# Editing a nanobody against a PapB/FocB family regulator

The target is a PapB/FocB family fimbrial expression transcriptional regulator from Edwardsiella.

Target sequence: MNENRLSDRKHIDRFLYPGKVPIEHFEMLVELSGIRSKRVIMALERYLVGGEKRKTLCETNAVSLSYFSVKLKQLHNCSVLVMKLCPYYDFSLAKNKNDK

Starting nanobody, numbered sequentially along the chain: QVQLVESGGGLVQAGGSLRLSCAASRSLDDFLLIGWYRQAPGKQRELVADIFVFGFTVYADSVKGRFTIARDNAKNTAYLQMNSLKPEDTAVYYCNAILESPLGEELWGQGTQVTVSS

The two are predicted to dock like this:
Amino acid sequence: MNENRLSDRKHIDRFLYPGKVPIEHFEMLVELSGIRSKRVIMALERYLVGGEKRKTLCETNAVSLSYFSVKLKQLHNCSVLVMKLCPYYDFSLAKNKNDK
Amino acid sequence: QVQLVESGGGLVQAGGSLRLSCAASRSLDDFLLIGWYRQAPGKQRELVADIFVFGFTVYADSVKGRFTIARDNAKNTAYLQMNSLKPEDTAVYYCNAILESPLGEELWGQGTQVTVSS
């Protein structure tokens, strides 16, 4: 079977997979990351939210592949840090919340 | 067109070390990820380790702390350093990569046998 195996890699659920990042999630990661270049932000969105090919979107946005990769890593590192912070918020919300 | 060629397998005593190599026929930056699976006789193929294009790594729980995956972009080669080997690490180890373009196309190496004797 020549099936796409990315869905079978459960560890990938924590990874920013091309075309699988919801727009609101992406926007919050950009805010946290401090990335300011509009060209790079547009390219990252088209990749992570839209699922477009890296080479095509880098050519369209005048962004080198190597620079794109640096910024993609920057977003991913932010996402990893957010995951590490989650226990501090989940417990706080559960303790203080009226939602039971 | 794109090929993955494995090397470094062999016979080693328990507690020993091996380093597997996976040489790609093109830049590692063309892959979303590259990594290793293994399959022991009569068992399902299982993920051992992945390294993503931007350096994020994932390991199976059974190998954490003993195995290290790395990449050398200048040589278009991924490495799996296997330390503190156990008999249960005995398997055929396959290099695997996922192309970014076309997204999700999967490539497999030929496999290299790793045998750990007690």
């Amino acid at each position: 079977m020549n099936e796409n195996r990315l869905s079978d890699r459960k560890h990938i659920d924590r990874f920013l997979y091309p075309g699988k990042v919801p727009i609101e999630h992406f926007e919050m990661l950009v805010e946290l990351s401090g990335i300011r270049s509009k060209r790079v932000i547009m390219a990252l969105e088209r990749y992570l939210v839209g699922g477009e090919k890296r080479k095509t979107l880098c050519e369209t946005n005048a962004v080198s592949l190597s620079y794109f990769s640096v910024k993609l890593k920057q977003l991913h590192n932010c996402s990893v840090l957010v995951m590490k912070l989650c226990p501090y918020y989940d417990f706080s919300l559960a303790k203080n919340k009226n939602d039971k | 067109q794109v090929q993955l060629v494995e090397s470094g397998g062999g016979l080693v005593q328990a507690g020993g070390s091996l380093r597997l190599s996976c040489a790609a026929s093109r830049s590692l930056d063309d892959f979303l990820l590259i990594g290793w699976y293994r399959q022991a006789p009569g068992k399902q193929r299982e993920l051992v380790a992945d390294i993503f294009v931007f350096g994020f790594t994932v390991y199976a729980d059974s190998v954490k702390g003993r195995f290290t995956i790395a990449r050398d972009n200048a040589k278009n080669t991924a490495y799996l350093q296997m330390n503190s080997l156990k008999p249960e690490d005995t398997a055929v180890y396959y290099c695997n990569a996922i192309l970014e373009s076309p997204l999700g196309e999967e490539l497999w190496g030929q496999g290299t046998q790793v045998t750990v004797s007690s």

All structures and outcomes here are computed rather than measured, with each effect judged by comparing predicted interfaces.

## F52→G + E100→L

The first variant removes a ring from CDR2 and a charge from CDR3. The starting design, our initial reference, has no reliable placement on the target, so neither old residue has known contacts. The variant's predicted affinity trails that of the reference. Its placement is also uncertain, leaving no contacts to explain the drop.

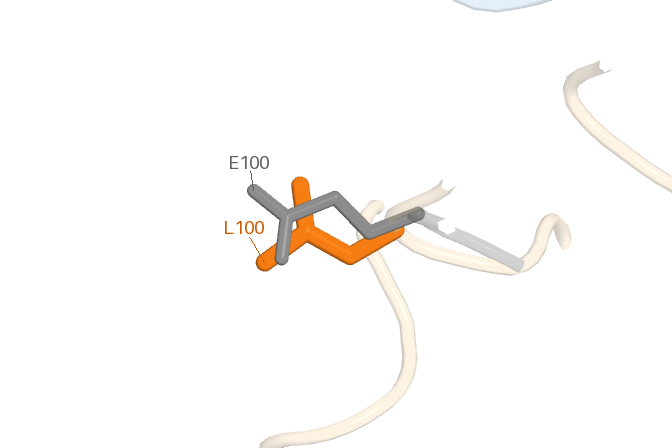
E100→L, with the old binder overlaid on the new pose and no target residue near enough to draw; close-ups show old side chains in gray, new ones in orange and target residues in blue. Throughout, dashed lines are the polar contacts of just the one model drawn; the description keeps to bonds found in a majority of the models.

## L33→V + F54→Y

These edits shorten a CDR1 side chain and add a hydroxyl to a CDR2 ring, neither with an established partner. In the prediction, this variant binds about as well as the reference. It still finds no dependable pose, so the comparison says little about either position, and the starting design stays.

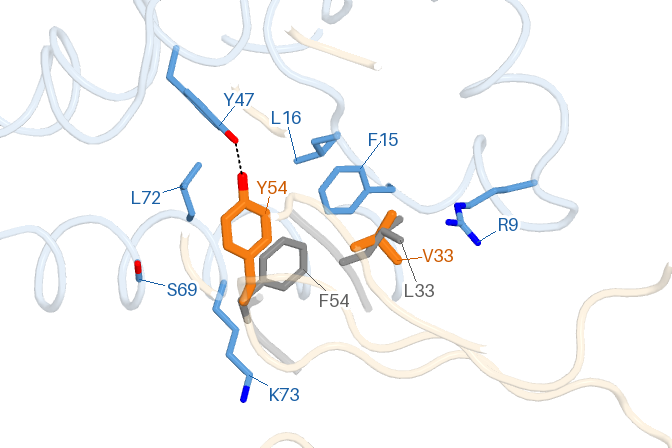
L33→V + F54→Y, shown with target residues including F15, S69, L72 and K73.

## F52→H + V53→L + E100→D

Again starting from uncertain contacts, CDR2 gets a more polar ring and a longer aliphatic side chain, while the CDR3 acid gets shorter. Put simply, the modelled binder sticks more tightly, and it becomes the reference.

A defined pose now appears. H52 rests against target F15, and L53 grazes target R54. D100 forms a salt bridge with that arginine and both leans on and hydrogen-bonds to target Y47. These pairings make chemical sense, but the credit belongs to the three edits together.

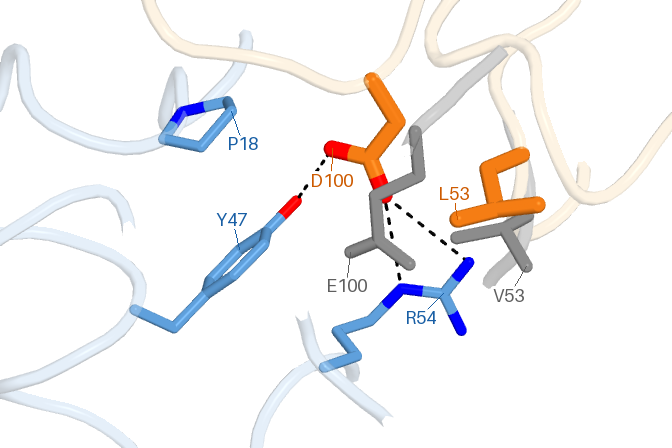
V53→L + E100→D beside target P18, Y47 and R54.

## F54→V

The binder's F54 lies against a target helix, touching S69, L72, K73 and H76. Swapping it for valine is predicted to make a better binder, and the edit is kept.

V54 holds on to all of those partners except H76, while binder V58 loses its contact with target H11. A compact side chain probably fits against this helix more comfortably than a large ring.

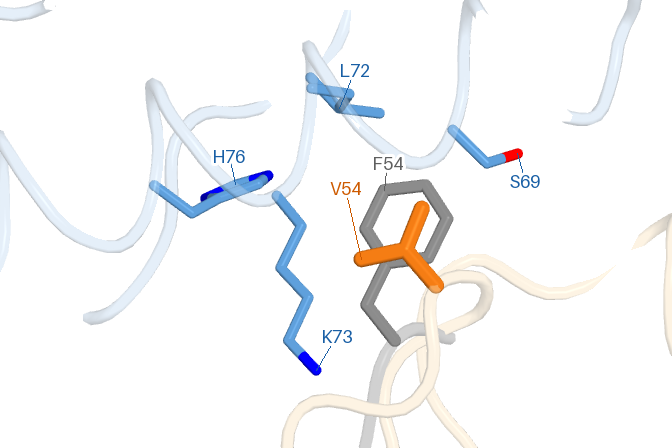
F54→V with target S69, L72, K73 and H76.

## V54→M + I98→D

Here methionine replaces the valine beside target S69, L72 and K73, and aspartate replaces a CDR3 isoleucine that only brushes target Y17. One would expect this variant to bind far more weakly than the reference, so it is dropped.

M54 trades target S69 for H76, and D98 forms a salt bridge with target K10. The longer side chain may fit poorly, or the acid may cost more to strip of water than its bridge repays.

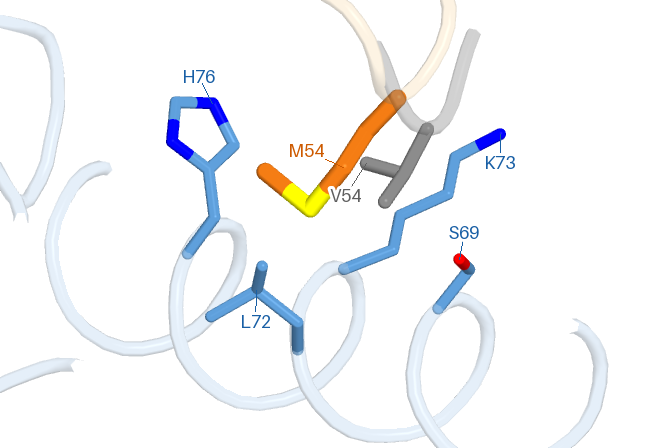
V54→M among target S69, L72, K73 and H76.

## V54→G

Glycine removes the side chain that meets target S69, L72 and K73. This is predicted to reduce affinity sharply, and valine stays.

The binder no longer settles into a trustworthy pose. Position 54 apparently needs some bulk against the helix, and glycine's flexibility may also loosen CDR2.

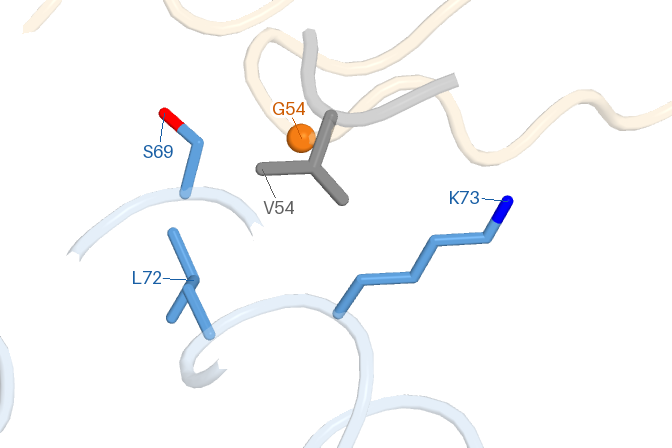
V54→G near target S69, L72 and K73.

## I98→V + D100→G

I98 has only a glancing contact with target Y17, whereas D100 engages target Y47 and R54. With both trimmed, computed affinity falls far below that of the reference, which is retained.

The pose becomes uncertain again. Losing the acid's salt bridge and hydrogen bond is a plausible cause, although the valine may contribute.

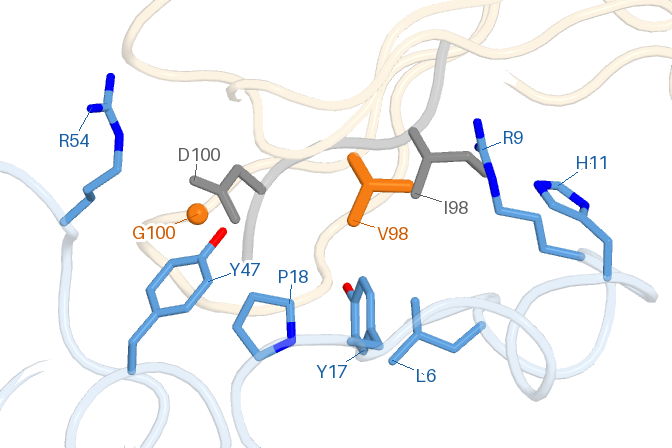
I98→V + D100→G, with target residues including R9, Y17, Y47 and R54.

## F56→L + G104→L

In CDR2, F56 just reaches target F15 and N77; in CDR3, G104 has no consistent partner. The variant with leucine at both sites is a stronger binder in the prediction and takes over as the reference.

L56 nestles against target K73 and H76, and L104 against target Y17. Binder R45 also picks up target L6, and binder E106 hydrogen-bonds to target S7. Both leucines add nonpolar contact, which likely helps, though their shares cannot be separated.

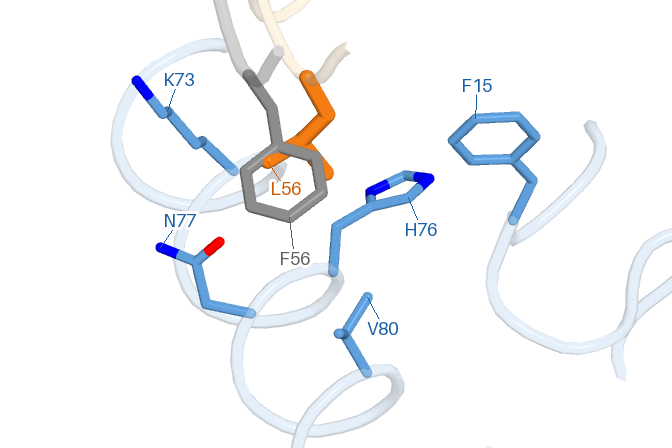
F56→L with target F15, K73, H76, N77 and V80.

## D50→S + L103→S

D50 in CDR2 forms a salt bridge with target R9, while L103 in CDR3 touches nothing consistently. Two serines make the modelled binder hold on more tightly, and both carry forward.

S50 has no lasting contact, and S103 skims target R5. Binder L33 gains target Y17, while the recent R45 and E106 contacts disappear. The contacts do not readily explain the gain, but that salt bridge is evidently dispensable here.

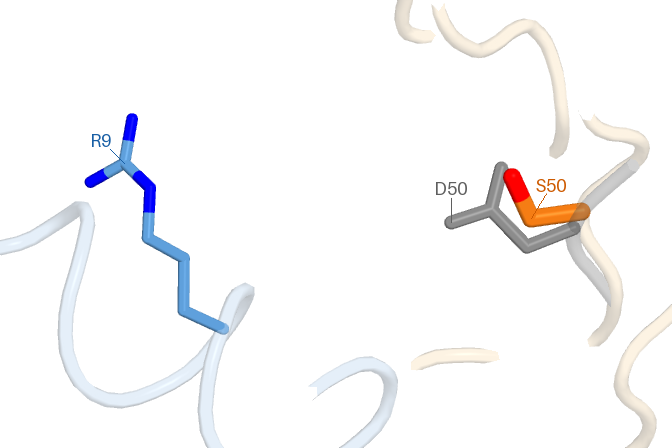
D50→S beside target R9.

## H52→F + L104→T

H52 sits against target F15, and L104 now spans target Y17, P18 and K20. Relative to the reference, phenylalanine and threonine give a much poorer predicted binder, so neither is kept.

F52 still meets target F15, but T104 has no regular partner and the pose shifts. Binder S101 gains target P18 and G51, while binder P102 loses target K20 and G51. Threonine may be too small and polar to replace the leucine, though the new ring could also be responsible.

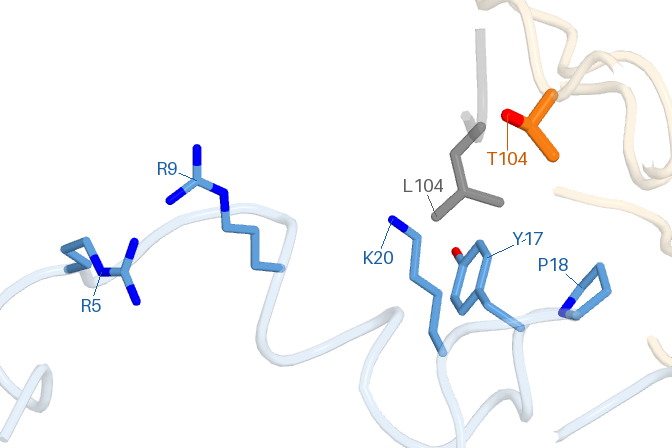
L104→T with target R5, R9, Y17, P18 and K20.

## V58→M

V58 in CDR2 makes only light contact with target H11 and I12. One would expect the methionine variant to bind more weakly, and the reference stands.

M58 reaches target H11, R14 and F15, and binder Y37 gains a hydrogen bond to target R9. However, binder L33 loses target Y17 and binder L56 loses target F15. The new contacts seem to come at the expense of more useful ones.

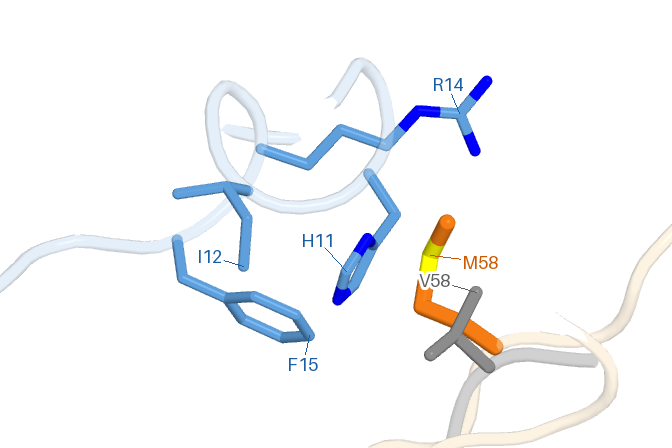
V58→M with target H11, I12, R14 and F15.

## V58→F + D100→E

This variant puts a ring in place of the valine near target H11 and I12, and lengthens the acid paired with target Y47 and R54. The combination is predicted to enhance affinity and becomes the reference.

F58 lies across target I12, D13 and F15, while E100 preserves the aspartate's interactions. The pose shifts: binder L47, N96 and I98 gather around target R9, and binder P102 lets go of target K20 and G51. A flat ring may suit this patch better than flexible methionine, but the longer acid could matter too.

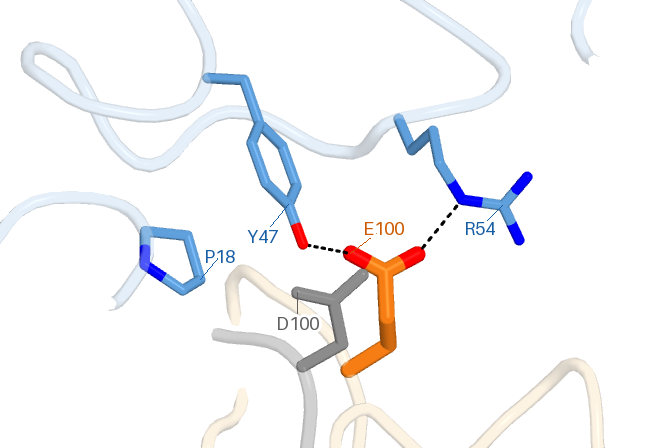
D100→E with target P18, Y47 and R54.

## L56→Y + E100→I

L56 touches target F15, K73 and H76, and E100 supplies the polar links to target Y47 and R54. With tyrosine and isoleucine in their places, modelled affinity is far lower than the reference's, and the variant is discarded.

No reliable pose remains. Isoleucine can form neither of the acid's polar links, and tyrosine may crowd the leucine's site.

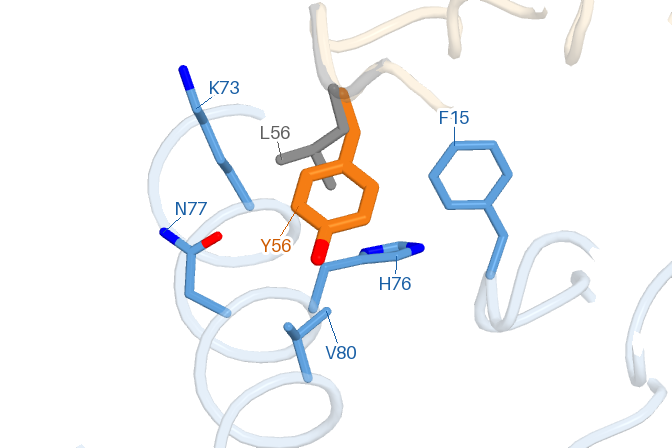
L56→Y near target F15, K73, H76 and N77, with the variant overlaid on the earlier design's pose.

## V54→T

Threonine has nearly the same shape as the valine that contacts target S69, L72 and K73, with a hydroxyl replacing one methyl. The variant is essentially no different in predicted binding, so the reference keeps valine.

T54 retains target L72 and K73 but not S69. A small, branched shape seems to matter more here than being entirely nonpolar.

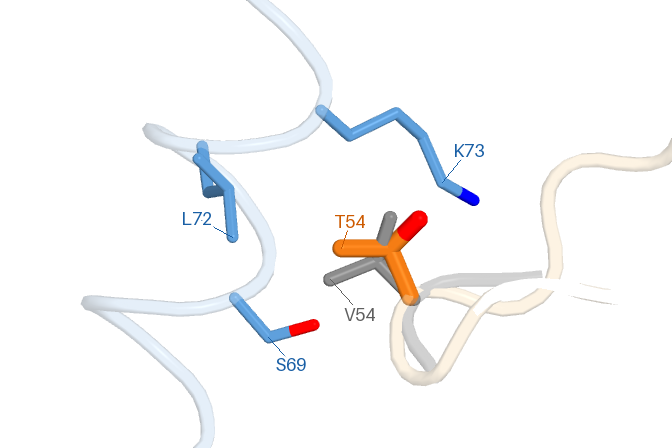
V54→T with target S69, L72 and K73.

## H52→F + L56→F

H52 and L56 both touch target F15, and L56 also reaches target K73 and H76. Returning both to phenylalanine makes the modelled binder stick much less tightly, and the reference is unchanged.

Both rings keep the old contacts, F52 adds target Y17, and binder S50 hydrogen-bonds to target R9. Yet binder L33 loses target F15 and binder V54 loses target K73. The larger side chains may be nudging their neighbors out of place.

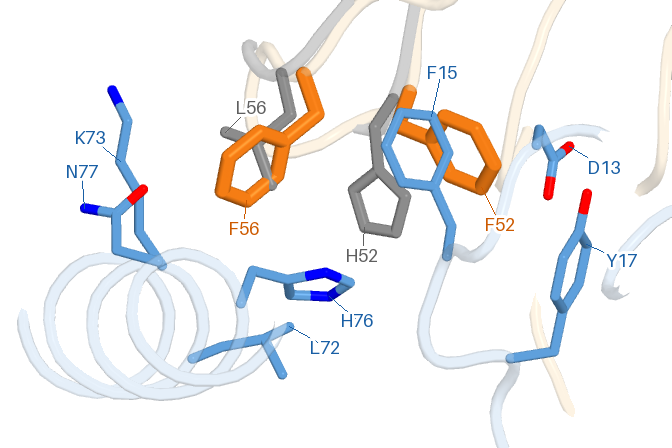
H52→F + L56→F, with target residues including F15, Y17, K73 and H76.

## S50→R + H52→Q

S50 sits at the edge of contact with target R9 and F15, and H52 rests on F15. Arginine and glutamine yield a far poorer binder in the prediction and are not adopted.

Q52 keeps target F15, and R50 only grazes target I12 and F15. As the pose shifts, binder L47, L56 and F58 lose target R9, F15 and D13, respectively. A bulky positive charge near target R9 may be unwelcome, and glutamine lacks histidine's flat ring.

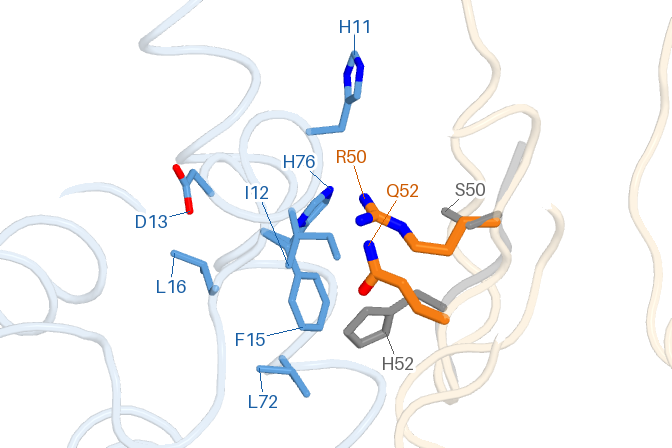
S50→R + H52→Q, with target residues including I12, D13 and F15.

## L32→I + L53→R + F58→G

L32 in CDR1 contacts target Y17 and P18, L53 lies along target R54, and F58 covers target I12, D13 and F15. One would expect this triple variant to bind much more weakly, so the reference holds.

I32 keeps only target P18, and G58 hardly reaches the ring's former partners. R53 hydrogen-bonds to target Y47 but brings its positive charge close to target R54. New polar links elsewhere, including a salt bridge from binder D29 to target R54, apparently cannot offset the lost packing and likely repulsion.

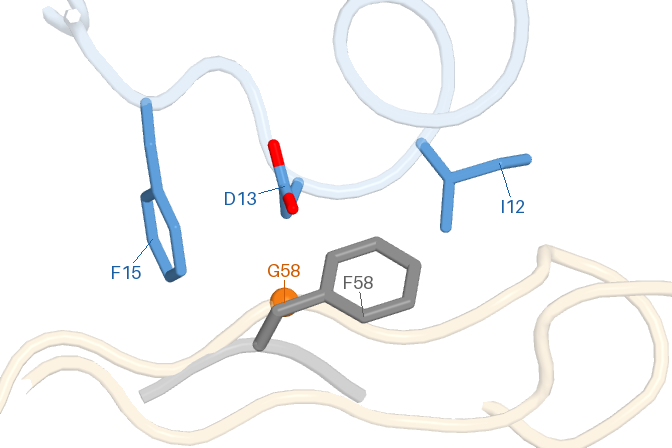
F58→G with target I12, D13 and F15.

## F58→Y

This edit adds a hydroxyl to the ring lying on target I12, D13 and F15. It is predicted to roughly preserve affinity, and phenylalanine stays.

Y58 touches the same residues, suggesting that the ring does the work and the hydroxyl is simply tolerated.

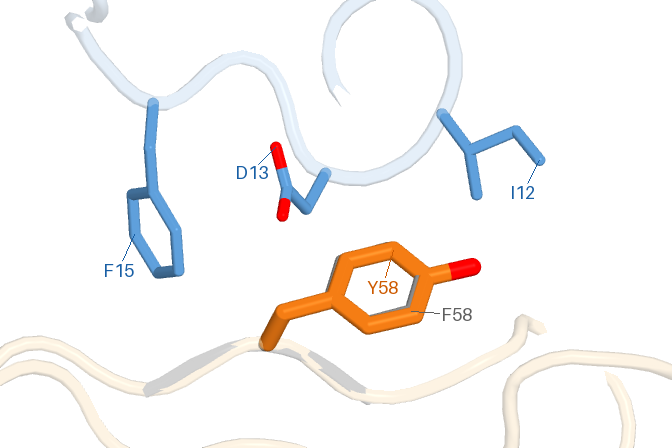
F58→Y with target I12, D13 and F15.

## L33→A

L33 in CDR1 contacts two target aromatics, F15 and Y17. Cutting it back to alanine leaves computed affinity far short of the reference's, and the edit is rejected.

A33 has no stable contact and the pose shifts, with binder F58 losing target I12 and D13 and binder L47 moving from target R9 to H11. Leucine probably steadies the wider interface. The earlier neutral result with valine came in a paired edit, before any clear pose existed.

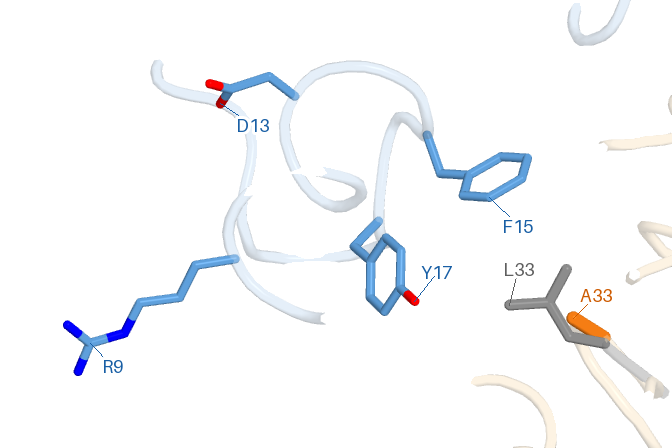
L33→A with target R9, D13, F15 and Y17.

## What the predictions favor

The best design is the V58→F + D100→E variant, which has a confidently modelled interface and is predicted to bind far better than the start. Its net edits are D50→S + F52→H + V53→L + F54→V + F56→L + V58→F + L103→S + G104→L.

Final sequence: QVQLVESGGGLVQAGGSLRLSCAASRSLDDFLLIGWYRQAPGKQRELVASIHLVGLTFYADSVKGRFTIARDNAKNTAYLQMNSLKPEDTAVYYCNAILESPSLEELWGQGTQVTVSS

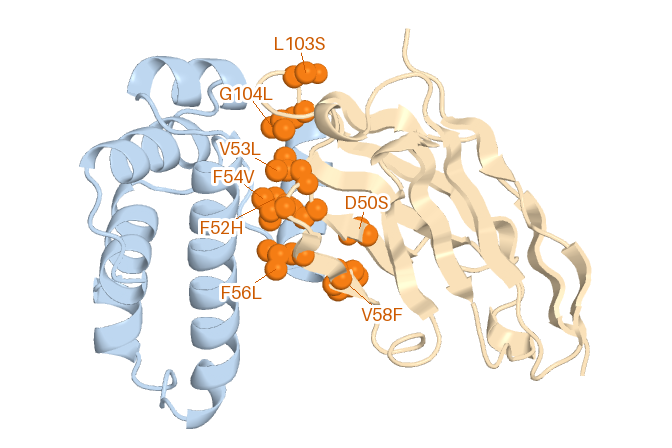
The final complex, with the target in pale blue, the binder in pale orange and side chains that differ from the start as orange spheres.

The predictions favor close, mostly nonpolar coverage of the target loop containing F15, Y17 and P18. Binder L33, H52, L56 and F58 surround F15, while binder L32 and L104 meet P18. Leucine at 33 has direct support, and either phenylalanine or tyrosine serves at 58. The case for histidine at 52 and leucine at 104 rests on combined edits.

Along the target helix from S69 to H76, the preference is for modest size: valine or threonine at binder position 54 and, less certainly, leucine at 56.

Target Y47 and R54 appear to want an acid at binder position 100. Aspartate and glutamate both make the links once the rest of the interface supports a pose. Binder L47, N96 and I98 surround target R9, and binder E106 pairs with target R5, though these roles are not tested individually.

The predictions argue against alanine at binder position 33, glycine or phenylalanine at 54, and methionine at 58. With less certainty, they also disfavor removing the acid at 100, placing phenylalanine at 52 or an aromatic ring at 56, and putting arginine at 50 or 53, near the target's own arginines.